Side-chain replacements in an antibody against a peptidoglycan-binding protein

The starting design was an antibody Fv, modelled against a helix and a neighbouring loop of its target, a peptidoglycan-binding protein. Every structure and outcome here was computed, and none came from an experiment.

The starting design: VH: QVQLQESGPGLVKPSETLSLTCTVSGGSITGDWIDLGWIRQPPGKGLEWIGSIYESESIDYNPSLKSRVTISVDTSKNQFSLKMNSMTAADTAVYYCARSQLRIFPVRSRPGREEESYWGQGTLVTVSS VL: QSALTQPPSVSGAPGQRVAISCTGSSANFKNRDNLHWYQQLPRTAPKLLIYGSSNRASGVPDRFSGSQSGTSASLVITGLQPEDEADYFCQSVDYDIYAIVFGTGTKVTVL

The target: MENGSSGDDVVQLQRSLAECNGISVGRWGADGEYGGDTESAVRTFQQGHNLSPDGVYGPATRSAMLWNVYDYSGNWTGCRHL

Here is the predicted structure of the unmutated complex.
């Protein structure tokens, strides 16, 4: 995912960056649009984890992140690596 | 404990400018993820968002009101303010200030209790000739 | 102006179940974390009841529950009590125009 991406996958990225990794994705929160605020948030995460800080979400960034995890009933169960 | 109090005139003449101030006590109006808002409610009707200021810097307005609304903050007095130009009878309402999660903020704690929802008691503003 | 649609009123006897719908566009329901419910008692400020579609705010009894699916959300009150007589509003963000929007409001009457 990168600047210009949109949809439910972007929402999950945005929520996990904010809720599990403590990085703001902007004042409108997880709006499902990978824009400048989300690019900056991903870049900040990458810098803090010795990843290439290009602001582009990929496999290395996904593996380094903590993610919101839900059970089959939709109940939040914690923040975990994937 | 955070408390908010609206102050300003209860009566405004048509075409004049409403000016309201919200004074916050028991907590700061500055800081990460703090969102402050103005909301109004005409008598017997529903709630309408007027605008918000995020982290004392980023201001957003309801598009239907944006042309005549200004929100500002005075950090030295722990206050934020609303000005609304060209008042009409349709603007008669109870005006609330709030420090509240009206927009999405990170939920740091699950099963958390870190929701913020602090509202003033509201002040009635009547627009009358 | 544009608002989330709620029934104007619902009623029930003490102990019964009532449900309040809140419907809007896909722009209003992009993110379940931004859907909230407020209880407003007469002549008071709104009080946060449910946040993020289904989380009860501090001090809210378990007889209140919320859910969201598609472009619809629901607030359910089970075991209806006389003190539940109030106005109820849903609230979300409209992501087409980037505005906070409230529902039209529902008056709950306890018979």
């Amino acid at each position: 995912m990168e600047n210009g991406s949109s949809g439910d996958d972007v929402v999950q990225l945005q929520r996990s960056l904010a809720e599990c990794n403590g990085i703001s994705v902007g004042r409108w929160g997880a709006d499902g649009e990978y824009g400048g605020d989300t690019e900056s948030a991903v870049r900040t995460f990458q810098q803090g984890h010795n990843l290439s800080p290009d602001g582009v979400y990929g496999p290395a960034t996904r593996s380094a992140m903590l993610w919101n995890v839900y059970d089959y009933s939709g109940n939040w169960t914690g923040c975990r690596h994937l | 404990q955070v408390q908010l109090q609206e102050s300003g005139p209860g009566l405004v003449k048509p075409s004049e400018t409403l000016s309201l101030t919200c004074t916050v006590s028991g907590g700061s109006i500055t800081g990460d993820w703090i969102d402050l808002g103005w909301i109004r409610q005409p008598p017997g009707k529903g709630l309408e968002w007027i605008g918000s200021i995020y982290e004392s810097e980023s201001i957003d307005y309801n598009p239907s009101l944006k042309s005549r609304v200004t929100i500002s903050v005075d950090t030295s007095k722990n206050q934020f303010s609303l000005k609304m130009n060209s008042m009409t009878a349709a603007d008669t309402a109870v005006y609330y200030c709030a420090r509240s999660q009206l927009r999405i903020f990170p939920v740091r704690s699950r099963p958390g209790r870190e929701e913020e929802s602090y509202w003033g008691q509201g002040t009635l503003v009547t627009v009358s000739s | 102006q544009s608002a989330l649609t709620q029934p104007p009123s619902v009623s029930g006897a003490p102990g019964q179940r009532v449900a309040i719908s809140c419907t809007g566009s896909s722009a209003n329901f992009k993110n379940r974390d931004n859907l909230h419910w407020y209880q407003q008692l007469p002549r008071t400020a709104p009080k946060l009841l449910i946040y993020g579609s289904s989380n009860r705010a501090s001090g809210v009894p378990d007889r209140f529950s919320g859910s969201q699916s598609g472009t619809s959300a629901s607030l359910v009150i089970t075991g209806l009590q006389p003190e539940d007589e109030a106005d109820y509003f849903c609230q979300s963000v409209d992501y087409d125009i980037y505005a906070i929007v409230f529902g039209t409001g529902t008056k709950v009457t306890v018979l």

Antibody residues carry HC or LC, for heavy or light chain, and are numbered sequentially along each chain. Residues without a prefix belong to the target.

On the target's loop, HC Tyr54, HC Ser58, HC Asp60 and HC Arg103 surrounded Arg27, while LC Val93, LC Tyr95 and LC Tyr98 gathered around Trp28. On the helix, HC Pro106 rested against Ala18, and LC Asp33 formed a salt bridge with Arg15.

The first step, HC Asp60Ala + LC Ala99Asp, was predicted to be strongly deleterious. HC Asp60 had paired with the charge of Arg27 and leaned on Trp28, which LC Ala99 only grazed. The variant could not be placed reliably, so we can only infer that removing a polar partner, or putting a charge beside the tryptophan ring, was costly.

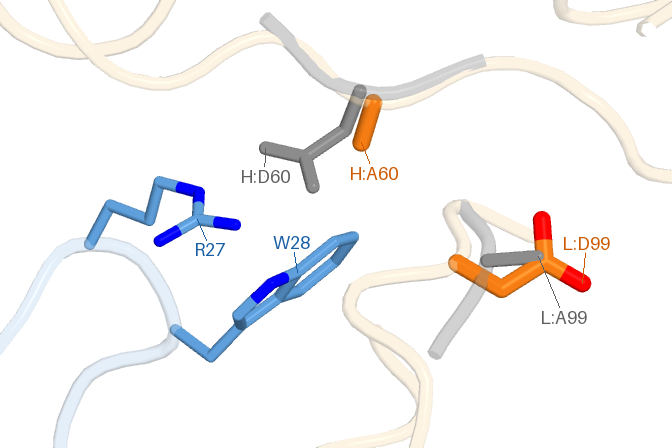
HC Asp60Ala + LC Ala99Asp overlaid on the earlier pose, with old side chains gray, new ones orange, and target Arg27 and Trp28 blue. In every panel, a dashed line is a polar contact in that particular model; the discussion ignores those that don't recur across predictions.

HC Ser58Asp + LC Asp33Glu came out neutral in the prediction, and the starting design remained the baseline. HC Asp58 lay against Arg27 as the serine had, without forming a salt bridge. In CDR-L1, the longer acid kept both the attraction to Arg15 and the unfavorable closeness to Glu19.

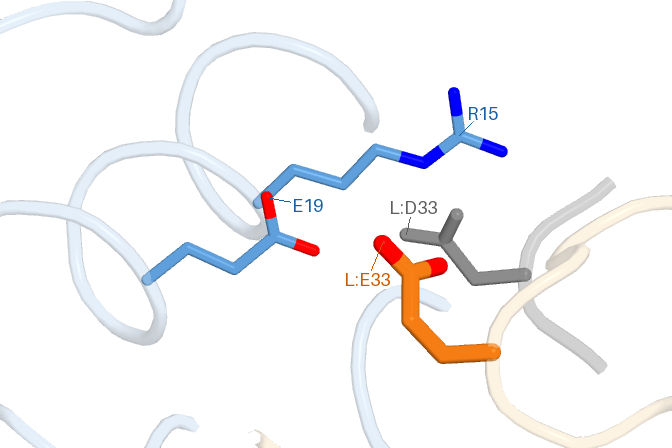
LC Asp33Glu with target Arg15 and Glu19.

Next came HC Asp60Trp + HC Arg103Tyr, predicted to be highly deleterious. It removed a positive charge near Arg27, but also that arginine's acidic partner, and no dependable pose emerged. Two aromatic rings may have crowded the space around Arg27 and Trp28.

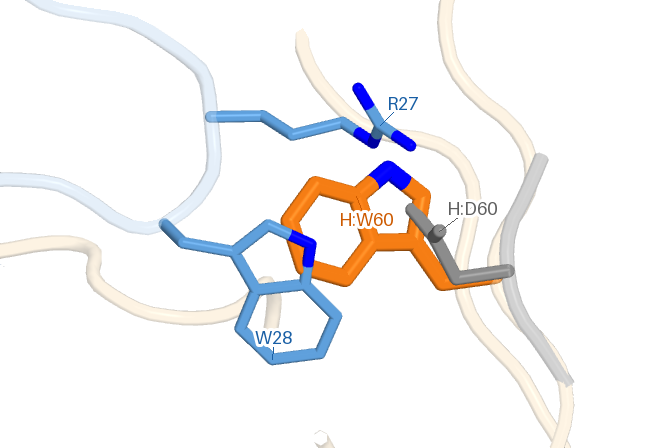
HC Asp60Trp overlaid on the earlier pose, with target Arg27 and Trp28.

For LC Lys30Asn + LC Val93His, the predicted effect was strongly deleterious. The lysine had reached the backbone of Asp31 and the charge of Glu33, and the valine had touched Trp28. The new pose was uncertain, but asparagine may have been too short, or histidine too large and polar.

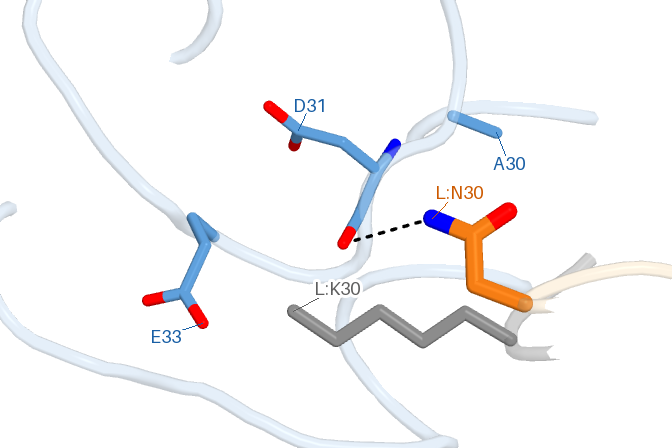
LC Lys30Asn with target Ala30, Asp31 and Glu33.

HC Tyr54Leu + HC Asp60Ser, both in CDR-H2, was predicted to be severely deleterious. Arg27 was deprived of an aromatic neighbour and a salt bridge at once, which may explain why the model found no convincing placement.

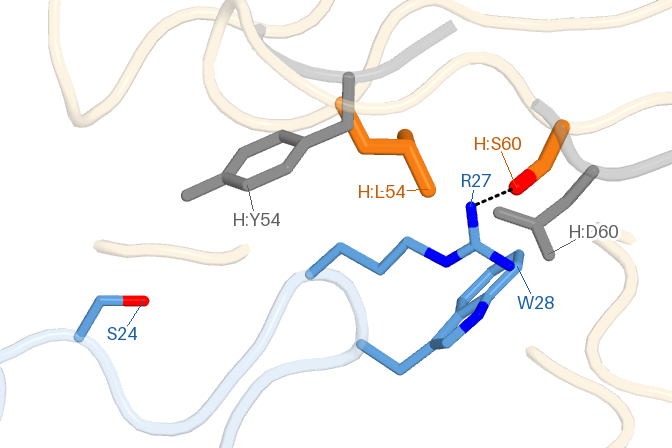
HC Tyr54Leu + HC Asp60Ser with target Ser24, Arg27 and Trp28.

HC Tyr54Ile + LC Tyr98Ala was computed to be strongly deleterious, with no trustworthy pose. The first tyrosine had lain against Arg27, and the second had covered Trp28 and hydrogen-bonded to Asp31. Aliphatic side chains offer neither a flat ring nor a hydroxyl, though either loss could have been responsible.

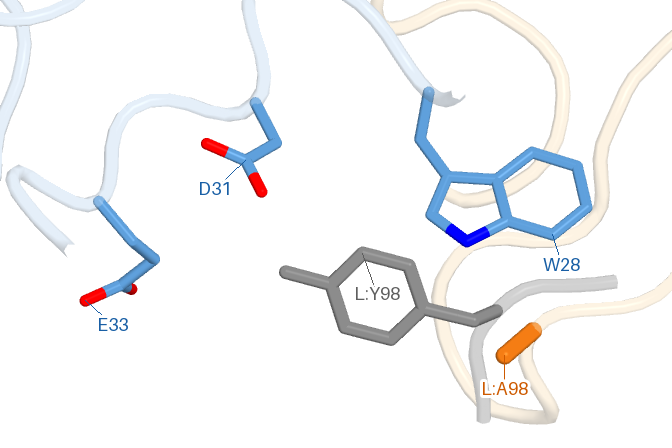
LC Tyr98Ala with target Trp28, Asp31 and Glu33.

HC Asp60Asn + HC Arg110Gly was predicted to be beneficial and became the baseline. The asparagine traded the Arg27 salt bridge for a hydrogen bond and stayed against Trp28. In CDR-H3, HC Arg110 had brushed Glu19, whereas the glycine brushed Trp76. The pose shifted: Arg27 gained a salt bridge with HC Asp35 and a backbone hydrogen bond with HC Ser52, and it no longer lay against HC Ser58 or the like-charged HC Arg103. HC Trp33 also settled onto Ala18. So an acid at HC position 60 was dispensable here, perhaps because another took over.

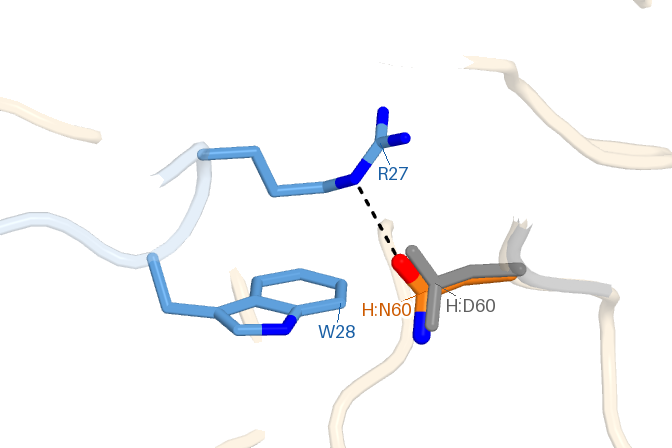
HC Asp60Asn with target Arg27 and Trp28, the old binder overlaid on the new pose.

From there, HC Pro111Ser + LC Ile100Leu was predicted to be deleterious. The proline had rested on Glu19 and Trp76, but serine scarcely reached Glu19. Although the leucine made fuller contact with Arg27 and Trp28, the hydrogen bonds between CDR-H2 and Arg27 disappeared, and the losses apparently outweighed the gain.

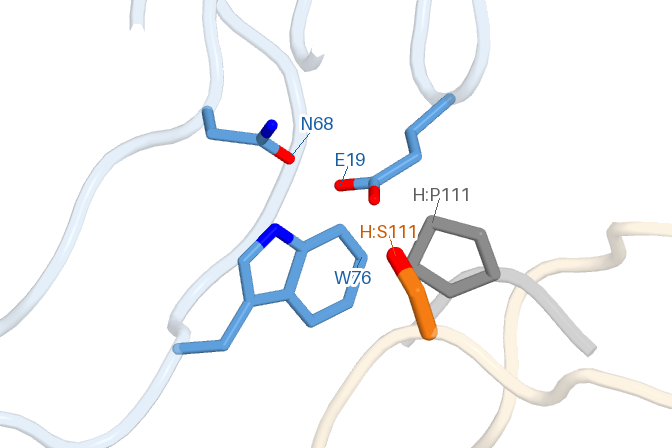
HC Pro111Ser with target Glu19, Asn68 and Trp76.

The prediction for HC Ser52Leu + LC Tyr95Phe was deleterious. Leucine touched Arg27, but the backbone hydrogen bond there was lost, along with those linking Arg27 to HC Ser58 and HC Asn60. Phenylalanine kept the ring against Trp28 and Asp31 but, lacking a hydroxyl, lost the bond to the Trp28 backbone. New hydrogen bonds from CDR-L1 seemingly did not compensate.

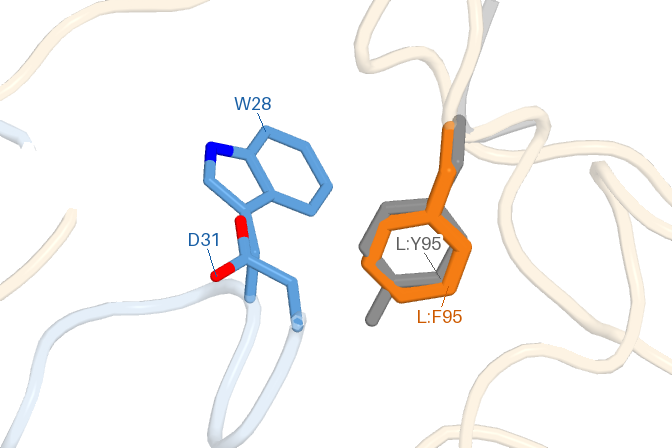
LC Tyr95Phe with target Trp28 and Asp31.

HC Trp33Ala + LC Tyr98Val had a strongly deleterious predicted effect. The CDR-H1 tryptophan had spanned Ala18, Ile23 and Ser24, while the tyrosine had met Trp28 and Asp31. Shrinking both probably removed too much contact surface, and the pose could not be settled.

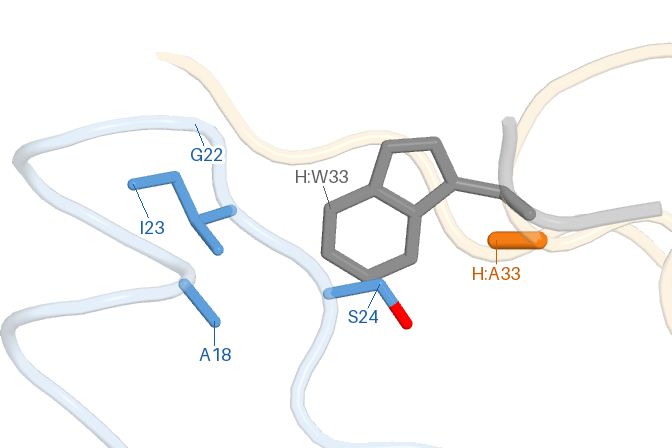
HC Trp33Ala with target Ala18, Gly22, Ile23 and Ser24.

The next step, HC Ser52Asp + LC Asn34Phe, was predicted to be beneficial and was carried forward. The aspartate exchanged a backbone hydrogen bond for a salt bridge with Arg27, joining HC Asp35 at that charge, although HC Ser58 and HC Asn60 lost their bonds to it. Where LC Asn34 had hardly met the loop, phenylalanine lay against Trp28 and Gly29, whose lack of a side chain lets a ring come close. HC Trp49 also reached Trp28, and LC Ile100 reached Arg27. Either replacement, or both, could have supplied the benefit.

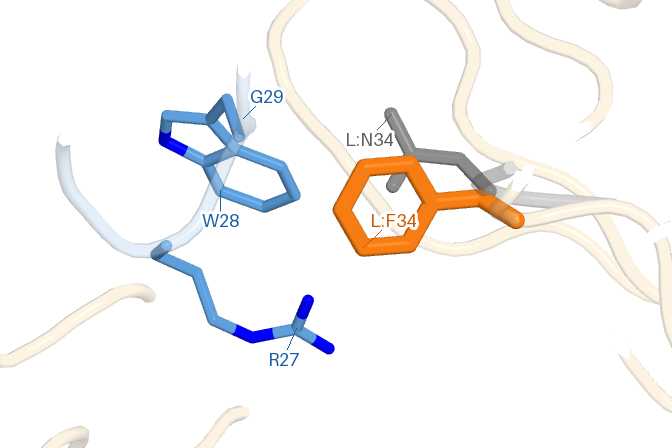
LC Asn34Phe with target Arg27, Trp28 and Gly29.

HC Tyr54Asp + HC Ile104Ser was modelled as deleterious. The aspartate still touched Arg27, but gave up the tyrosine's hydrogen bond to Ser24 and contact with Gly26. Serine lost the isoleucine's hold on Ala18 and Glu19, and HC Pro111 came away too. HC Glu55 and HC Phe105 picked up some of these contacts, apparently not enough.

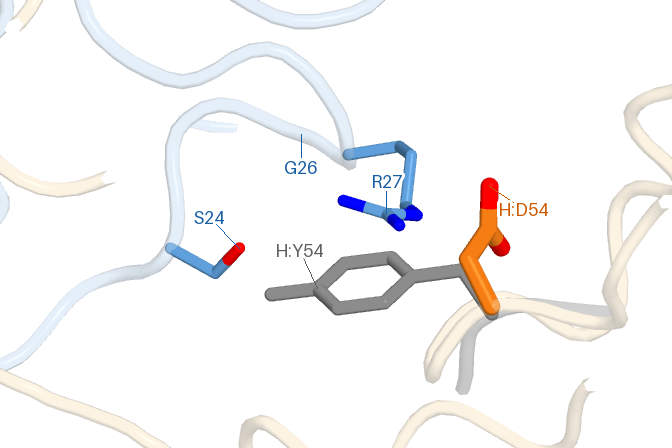
HC Tyr54Asp with target Ser24, Gly26 and Arg27.

With HC Arg113Tyr + LC Asn31Leu, the predicted effect was beneficial, and both joined the baseline. HC Arg113 had sat near the positive charge of Arg15. Tyrosine removed that likely repulsion, lay against Glu19 and hydrogen-bonded to it. The leucine turned a glancing touch on Ala30 into a closer contact suited to a nonpolar residue, and LC Lys30 settled against Asp31.

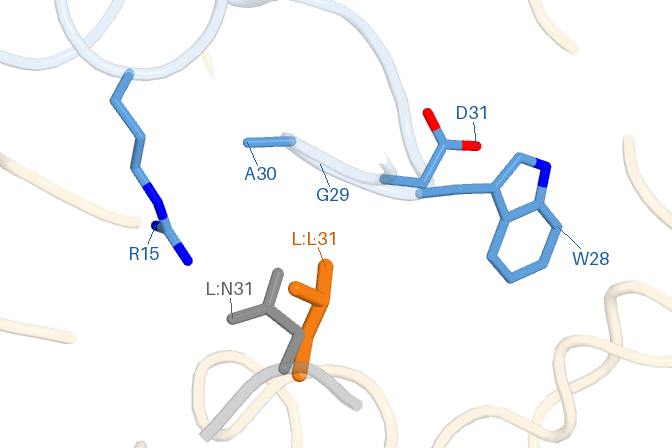
LC Asn31Leu with target Arg15, Trp28, Gly29, Ala30 and Asp31.

HC Ile104Phe + HC Val107Ser, both in CDR-H3, was predicted to be deleterious. Phenylalanine met Ala18 and Glu19 as isoleucine had, and serine, like valine, only skimmed Trp76. But HC Tyr113 lost its contacts with Glu19, perhaps displaced by the larger ring.

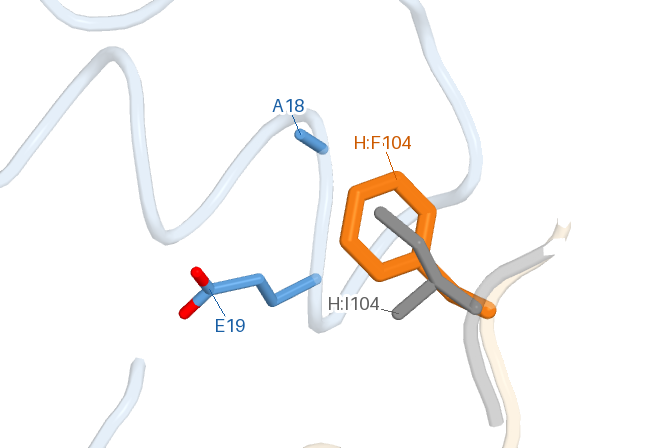
HC Ile104Phe with target Ala18 and Glu19.

A deleterious prediction followed for HC Pro111Ala + HC Tyr113Phe. Alanine made only faint contact with Glu19 and Trp76, and phenylalanine stayed on Glu19 without the hydrogen bond. HC Ile104 also left the helix, suggesting that these CDR-H3 contacts supported one another.

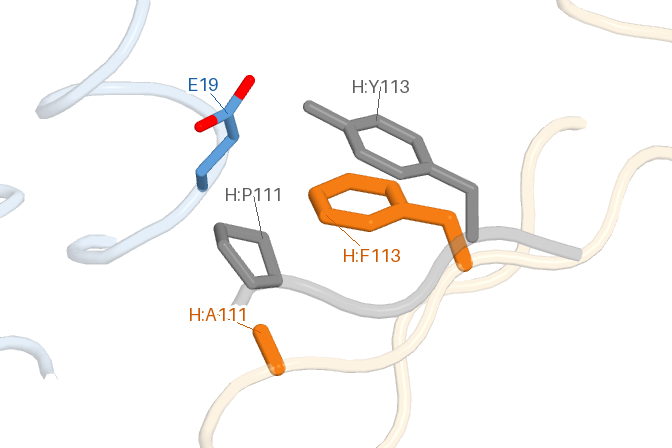
HC Pro111Ala + HC Tyr113Phe with target Glu19, the old binder overlaid on the new pose.

HC Asp35Tyr + HC Gly110Lys was computed to be deleterious. Tyrosine remained against Arg27 but could not supply the salt bridge. The lysine's fuller contact with Trp76 was presumably a poor exchange for it.

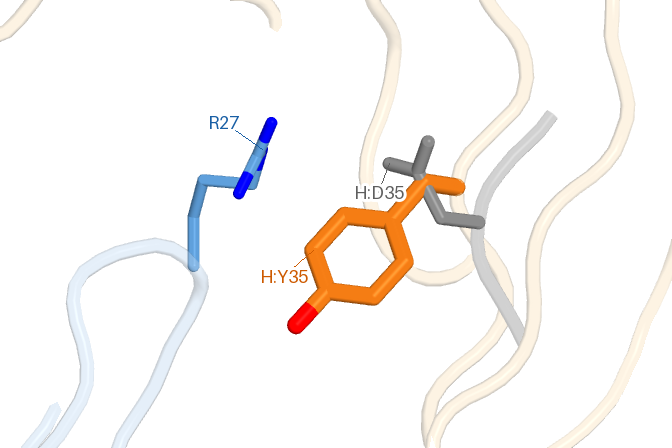
HC Asp35Tyr with target Arg27.

Then came HC Asp35Ser + HC Tyr54Glu, predicted to be deleterious. Serine lost the Arg27 salt bridge and glutamate formed a new one, but the tyrosine's contacts with Ser24 and Gly26 went missing. Moving the acid thus seemed unable to make up for what the two original residues had provided.

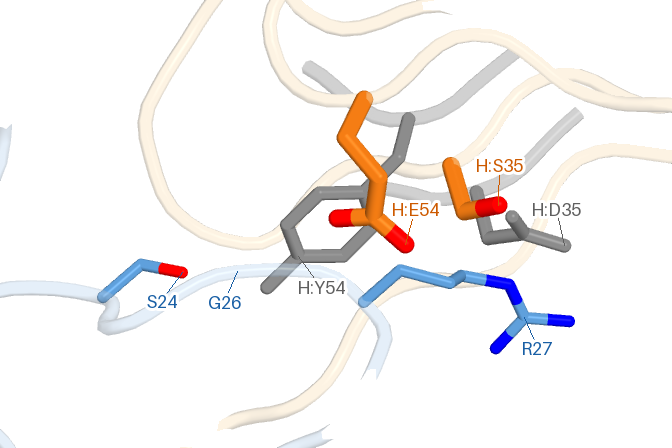
HC Asp35Ser + HC Tyr54Glu with target Ser24, Gly26 and Arg27.

HC Asp52Glu + HC Tyr113Arg came out deleterious in the prediction. The longer acid kept its salt bridge with Arg27. The restored arginine paired with Glu19 but again sat close to Arg15, and the contacts of HC Ile104 with Glu19 and of HC Asp35 with Arg27 loosened. A salt bridge may be worth little when a like charge comes with it.

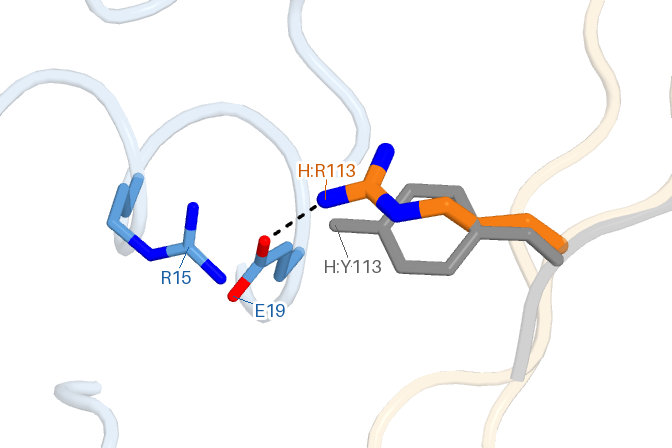
HC Tyr113Arg with target Arg15 and Glu19.

The best design overall therefore carried HC Ser52Asp + HC Asp60Asn + HC Arg110Gly + HC Arg113Tyr + LC Asn31Leu + LC Asn34Phe. Together these were predicted to be strongly beneficial relative to the start, with moderate confidence in the modelled interface.

The final design: VH: QVQLQESGPGLVKPSETLSLTCTVSGGSITGDWIDLGWIRQPPGKGLEWIGDIYESESINYNPSLKSRVTISVDTSKNQFSLKMNSMTAADTAVYYCARSQLRIFPVRSGPGYEEESYWGQGTLVTVSS VL: QSALTQPPSVSGAPGQRVAISCTGSSANFKLRDFLHWYQQLPRTAPKLLIYGSSNRASGVPDRFSGSQSGTSASLVITGLQPEDEADYFCQSVDYDIYAIVFGTGTKVTVL

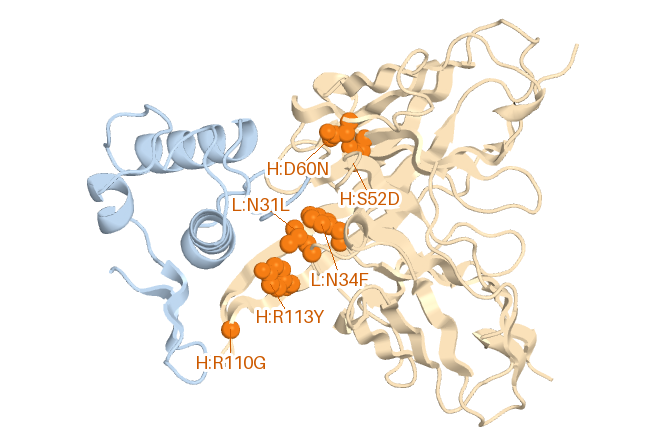
The whole final complex, with the target pale blue, the binder pale orange, and side chains that differ from the start as orange spheres.

So what did this target want from a binder? The replacements came in pairs, so the preference at any one position is an inference. At Arg27, the predictions favored short acids at HC positions 35 and 52, with HC Tyr54 alongside and reaching Ser24. Around Trp28 and the residues following it, they favored aromatic and nonpolar side chains: LC Leu31, LC Phe34, LC Val93, LC Tyr98, and LC Tyr95 with its hydroxyl. Asparagine suited HC position 60, in company with glycine at HC position 110. Along the helix, they favored close contact from HC Trp33, HC Ile104 and HC Pro111, an uncharged hydrogen-bond donor for Glu19 in HC Tyr113, and an acid for Arg15 at LC position 33.

The predictions argued against shrinking the aromatic residues at the interface, stripping hydroxyls from hydrogen-bonding tyrosines, resizing the CDR-H3 side chains that rested on the helix, giving up HC Asp35, and placing a positive charge near Arg15.